A phenylalanine on a helix, flanked by arginines, is the most distinctive residue of this site on a DUF2258 domain-containing protein from Nitrososphaerota. The target sequence may be just one domain of that protein, and the binder is a nanobody. All structures and binding outcomes here are computed predictions, and none has been measured.

Target: MPKLQTGTVIVGYYATKIRRALFAQNRELLKTGQLEASEVARAAGELNQKLYTALVEKLVLSKGDIVRVEIEYTVENSKIIWNFDSLKVGVYRRVDPDTVEAALKAIRQEKLQVEANG

Starting nanobody: QVQLQESGGGLVQPGGSLRLSCAASGSIFSIEAAGWYRQAPGKQREPVAISEDEDNQSYAEPVKGRFTISRDNAQNKVYLQMNSLKPEDTAVYYCWLLGFNSDEISWGQGTQVTVSS

Residues are numbered sequentially along each chain, without an antibody numbering scheme. The target presents Phe23 among Arg19, Arg20 and Arg27, next to a helical stretch carrying the small Ala37, Ser38 and Ala41, with Glu36 in the adjoining loop. The nanobody meets this surface with all three CDRs and part of its framework. Each mutant is built on the current lead, initially the starting sequence, and compared with it.

The first mutant, D53L/Y59N, changes the binder's CDR2, where Asp53 rests against target Arg20 and Tyr59 grazes Lys31. The modelled interaction gets much weaker, and no reliable binding pose emerges. Losing a negative charge beside an arginine may be responsible, though the two mutations cannot be separated.

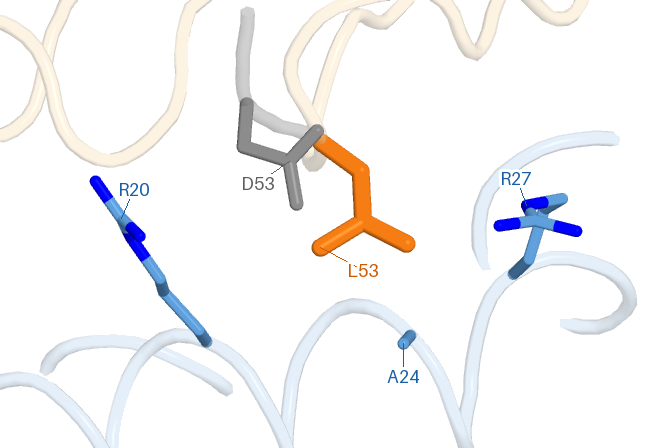
D53L near target Arg20, Ala24 and Arg27, with the old side chain in gray, the new one in orange and target residues in blue. Each close-up shows one of several predicted models, with close polar atoms joined by dashes; only those that persist from model to model count as bonds in the text.

W96D replaces a CDR3 tryptophan that lies against the target's Phe23 and Ala37. This single mutation greatly weakens the modelled interaction, and the nanobody can no longer be placed with confidence. Aspartate probably fails to cover the nonpolar surface that the indole covers, and burying its charge there would be costly.

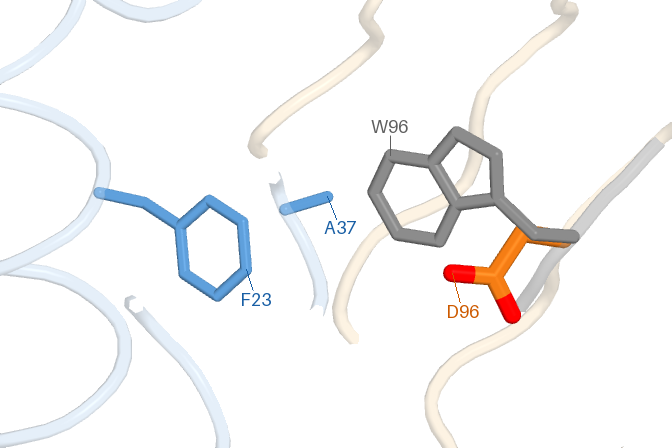
W96D overlaid on the current lead's pose, with target Phe23 and Ala37.

In I50T/E52D, the CDR2 residues changed are Ile50, which contacts target Leu30, and Glu52, which lies along Arg27 and forms a salt bridge with it. The result is a far weaker modelled interaction with no dependable pose. Threonine offers Leu30 less hydrocarbon, while aspartate keeps the charge but has a shorter reach. Either could account for the loss.

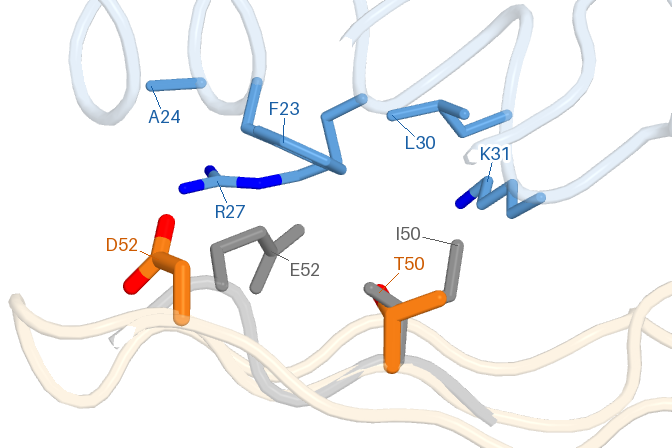
I50T/E52D overlaid on the current lead's pose, with target Phe23, Ala24, Arg27, Leu30 and Lys31.

E32L/N56T alters CDR1 and CDR2 together. The binder's Glu32 sits against target Thr16 and Arg19, making a hydrogen bond to the former and a salt bridge to the latter, while Asn56 only brushes Arg27. The modelled interaction becomes much weaker, leaving the binding mode uncertain. Leucine can make neither polar bond, which may contribute, but the pair does not isolate that effect.

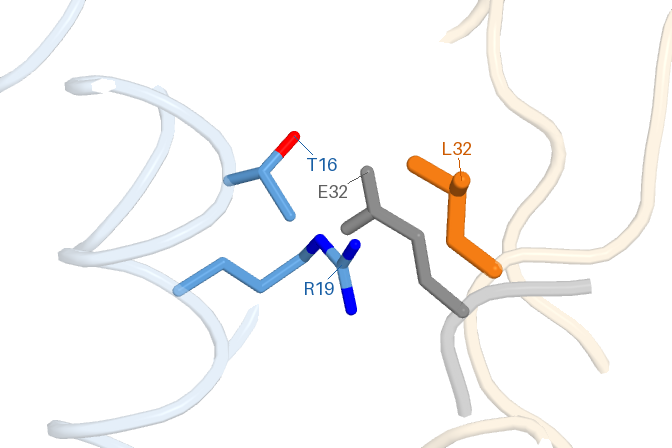
E32L with target Thr16 and Arg19.

Y59D/L98Y changes Tyr59, at the fringe near target Lys31, and CDR3's Leu98, which nestles against Phe23 and Ala41. Here the modelled interaction gets weaker. Tyr98 keeps both partners and also reaches Arg19, and Asp59 stays marginal. Elsewhere, binder Ser58 shifts from Arg27 to Lys31 and Pro47 leaves Thr32. The larger ring may nudge the nanobody out of position, although Asp59 could also be involved.

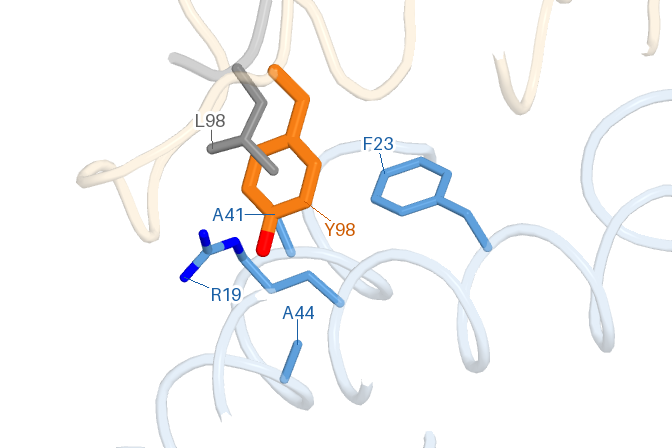
L98Y with target Arg19, Phe23, Ala41 and Ala44.

E32S/E52T puts small hydroxyl side chains in place of the glutamates paired with target Arg19 and Arg27. A much weaker modelled interaction follows, without a trustworthy pose. Both replacements are neutral and short, so the likely cause is lost charge pairing with this arginine-rich helix.

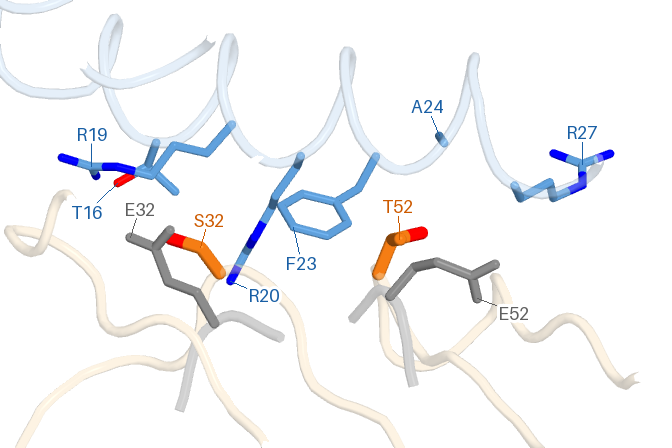
E32S/E52T with target Thr16, Arg19, Arg20, Phe23, Ala24 and Arg27.

A33V/L98S enlarges CDR1's Ala33, which touches target Phe23, and shrinks Leu98, which touches Phe23 and Ala41. The pair weakens the modelled interaction. Val33 adds contact with Arg20, but Ser98 retains only Phe23, and binder Pro47 again leaves Thr32. Serine plausibly leaves a gap over Ala41, though valine's share in the result is unknown.

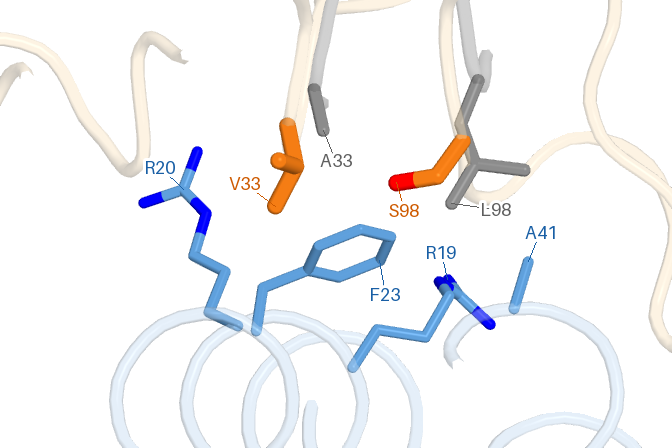
A33V/L98S with target Arg19, Arg20, Phe23 and Ala41.

F100H exchanges a CDR3 phenylalanine that makes only glancing contact with target Thr16. The modelled interaction gets stronger, and this mutant becomes the current lead. His100 lies lightly against Thr16 and Arg19. A smaller ring able to form hydrogen bonds may suit this polar edge better, but such faint contacts do not establish the cause.

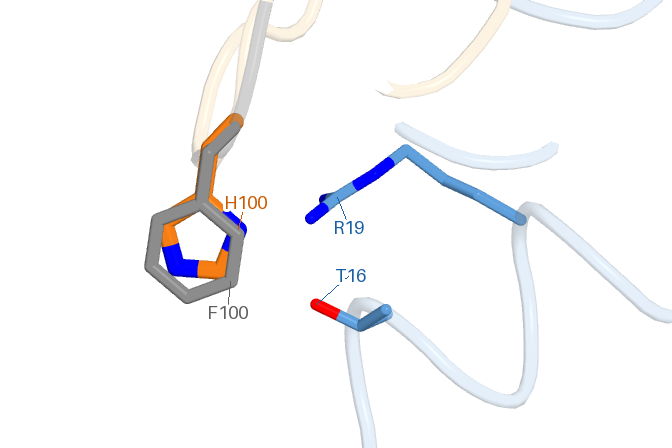
F100H with target Thr16 and Arg19.

E32L is next made alone on the His100 lead, where Glu32 still hydrogen-bonds to target Thr16 and forms a salt bridge with Arg19. The modelled interaction comes out weaker. Leu32 lies against Arg19 and Arg20, the backbone of binder Ser102 gains a hydrogen bond to Arg19, and Ser58 moves from Arg27 to Lys31. In this background, those contacts apparently fall short of replacing the glutamate's polar bonds.

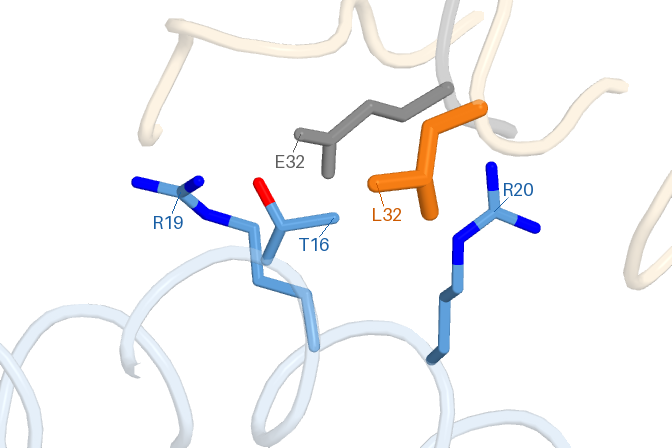
E32L with target Thr16, Arg19 and Arg20.

S58N/Y59D changes neighbors in CDR2: Ser58 rests on target Arg27, and Tyr59 skims Lys31. With this pair the modelled interaction gets far weaker. Asn58 contacts both Arg27 and Lys31, while Asp59 remains peripheral. Binder Glu52 gains contact with Phe23 and Ala60 with Lys31, and Pro47 loses Thr32. These changes do not explain so large a drop, and they show that added contacts need not improve a design.

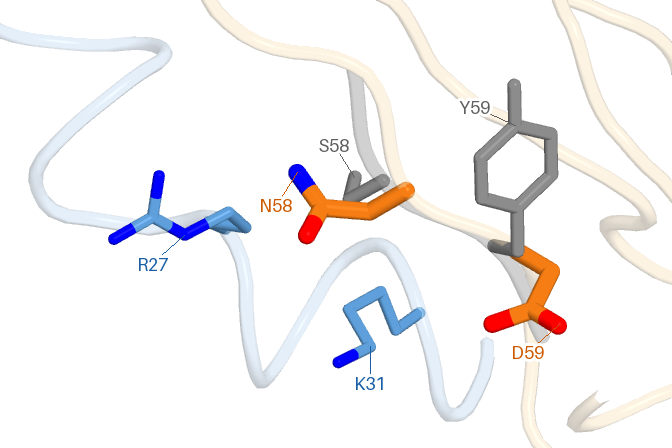
S58N/Y59D with target Arg27 and Lys31.

Y59D/S102R combines the same Tyr59 mutation with one at CDR3's Ser102, which is in faint contact with target Arg19. The modelled interaction is essentially unchanged, so the current lead stays. Neither new side chain engages the target closely. Binder Asp53 gains a salt bridge to Arg20, Glu32 loses its hydrogen bond to Thr16 and its packing against Arg19, and Ser58 moves to Lys31. Gains and losses may cancel. Asp59 is tolerated here, which points toward Tyr98 and Asn58 as causes of the earlier drops, without proving it.

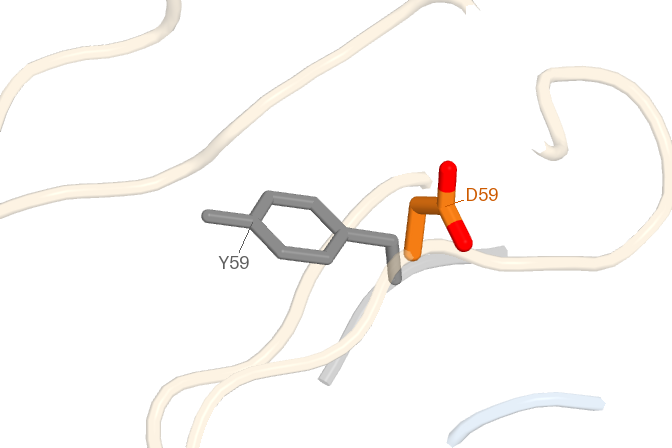
Y59D, with no target residue near enough to be drawn.

N101Q lengthens a CDR3 amide that just brushes target Arg19. It makes no appreciable difference to the modelled interaction and is not kept. Gln101 is equally peripheral, as might be expected when similar chemistry is exchanged at the rim.

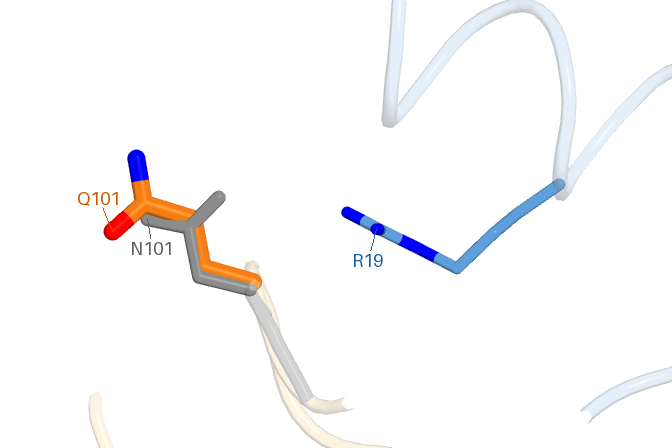
N101Q with target Arg19.

A33M/E52D lengthens Ala33, beside target Phe23, and shortens Glu52, the salt-bridge partner of Arg27. The modelled interaction weakens. Met33 reaches both Phe23 and Arg20, but Asp52 holds no lasting contact with the target. Binder Asp53 gains a salt bridge to Arg20, while Glu32 stops packing against Arg19. Charge alone seems insufficient at position 52, where Arg27 may require the extra methylene of glutamate. Methionine could also contribute to the loss.

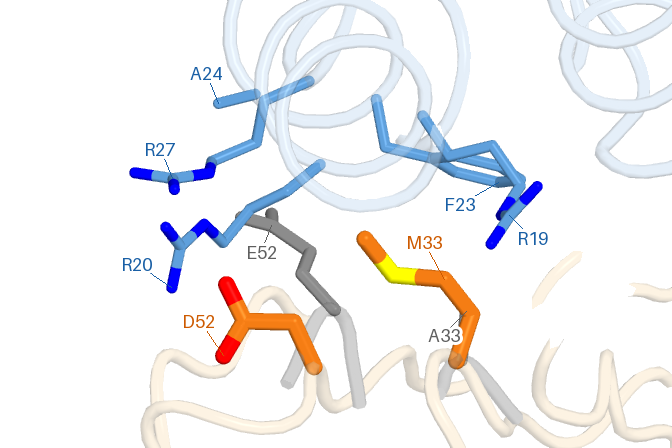
A33M/E52D with target Arg19, Arg20, Phe23, Ala24 and Arg27.

N56T/G99T changes Asn56 in CDR2 and Gly99 in CDR3, neither of which consistently touches the target in the current lead. A stronger modelled interaction results, and both mutations are carried forward. Thr56 grazes target Arg27, Thr99 makes no stable contact, and binder Ser58 adds contact with Lys31. These small differences offer little explanation. Replacing glycine might stiffen CDR3, but neither mutation can be credited alone.

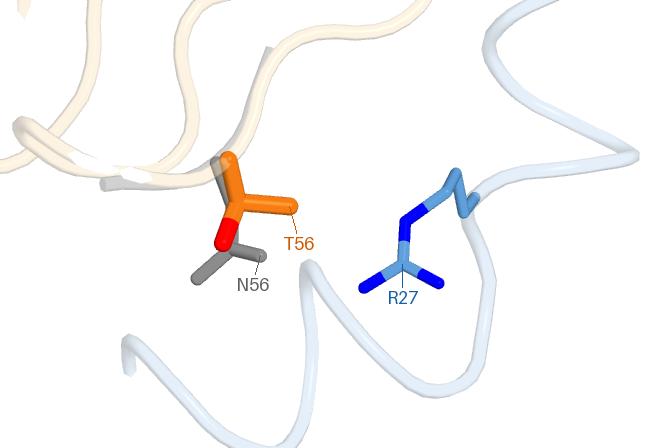
N56T with target Arg27.

I28T/A33I alters CDR1 at Ile28, which has no persistent target contact, and at Ala33, which touches Phe23. The modelled interaction strengthens, making this the current lead. Thr28 stays clear of the target and Ile33 lies against Phe23. Binder Glu32 gains contact with Arg20 and Asp103 a hydrogen bond to Asn48, while Leu98 leaves Arg19 and His100 loses a hydrogen bond to Thr16. Isoleucine may cover the ring more fully than alanine does. Valine and methionine appeared only in weaker mutants, but each came with a potentially damaging partner, so the best residue at position 33 remains uncertain.

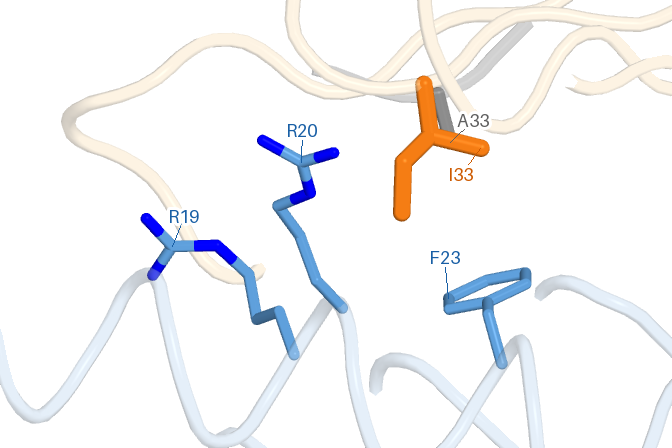
A33I with target Arg19, Arg20 and Phe23.

E32L/T99P replaces Glu32, now bonded to target Thr16 and Arg19 and resting against Arg20, along with Thr99, which skims Arg19. The modelled interaction stays about level, and the current lead is retained. Leu32 contacts Arg19 and Arg20, while Pro99 has no regular partner. The backbones of binder Glu52 and Ser102 gain hydrogen bonds to Arg20 and Arg19, respectively. Meanwhile, Leu98 leaves Phe23 and Ala41, and His100 loses its backbone hydrogen bond to Arg19. Since E32L alone weakened an earlier lead, proline or the intervening mutations may compensate for it here.

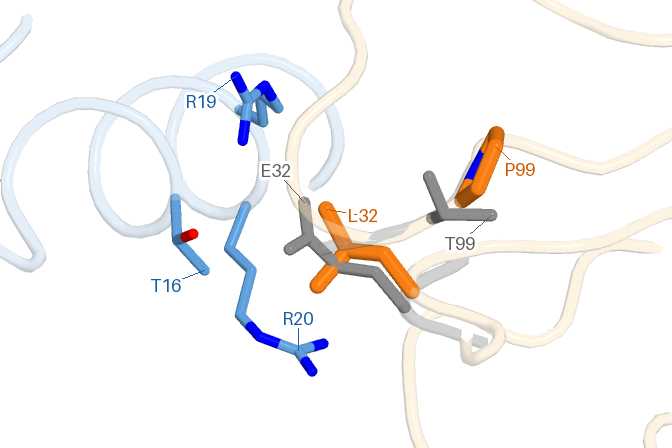
E32L/T99P with target Thr16, Arg19 and Arg20.

The best design overall carries I28T/A33I/N56T/G99T/F100H. Its modelled interaction is much stronger than that of the starting nanobody, and its interface is predicted with confidence.

Final nanobody: QVQLQESGGGLVQPGGSLRLSCAASGSTFSIEIAGWYRQAPGKQREPVAISEDEDTQSYAEPVKGRFTISRDNAQNKVYLQMNSLKPEDTAVYYCWLLTHNSDEISWGQGTQVTVSS

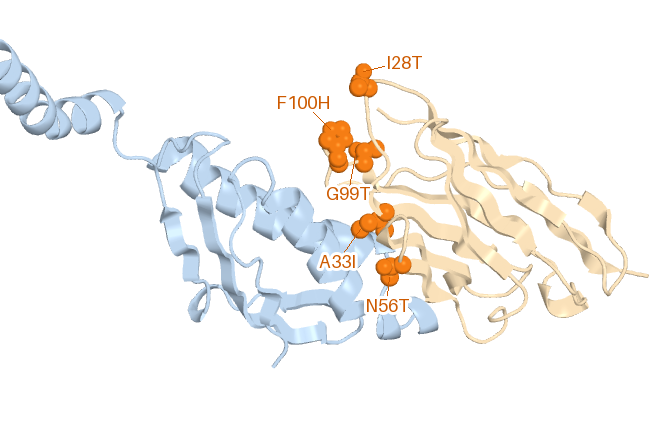
The whole final complex, with the target in pale blue, the binder in pale orange and side chains that differ from the start as orange spheres.

For this target, the predictions favor a nonpolar center bordered by acidic side chains. Binder Trp96, Leu98 and Ile33 surround Phe23, with Trp96 also covering Ala37 and Leu98 covering Ala41, while Ile50 meets Leu30. At the border, glutamate is favored at position 52 for its reach to Arg27. Glutamate at position 32 serves Thr16 and Arg19, although its advantage depends on the background. The final model also places binder Ile105 over Ala37, Ser38 and Ala41, Asp103 against Arg19 and Asn48, and framework Tyr37 and Arg45 against Glu36. None of these four binder positions was mutated, so their importance is untested.

At the rim, the predictions favor histidine over phenylalanine at position 100 and accept the threonines at 28, 56 and 99, whose individual contributions are unknown. The clearest thing to avoid is aspartate in place of Trp96. Paired mutants also argue, less directly, against shortening or neutralizing Glu52, putting threonine at 50 or leucine at 53, replacing Leu98 with serine or tyrosine, and enlarging Ser58 to asparagine.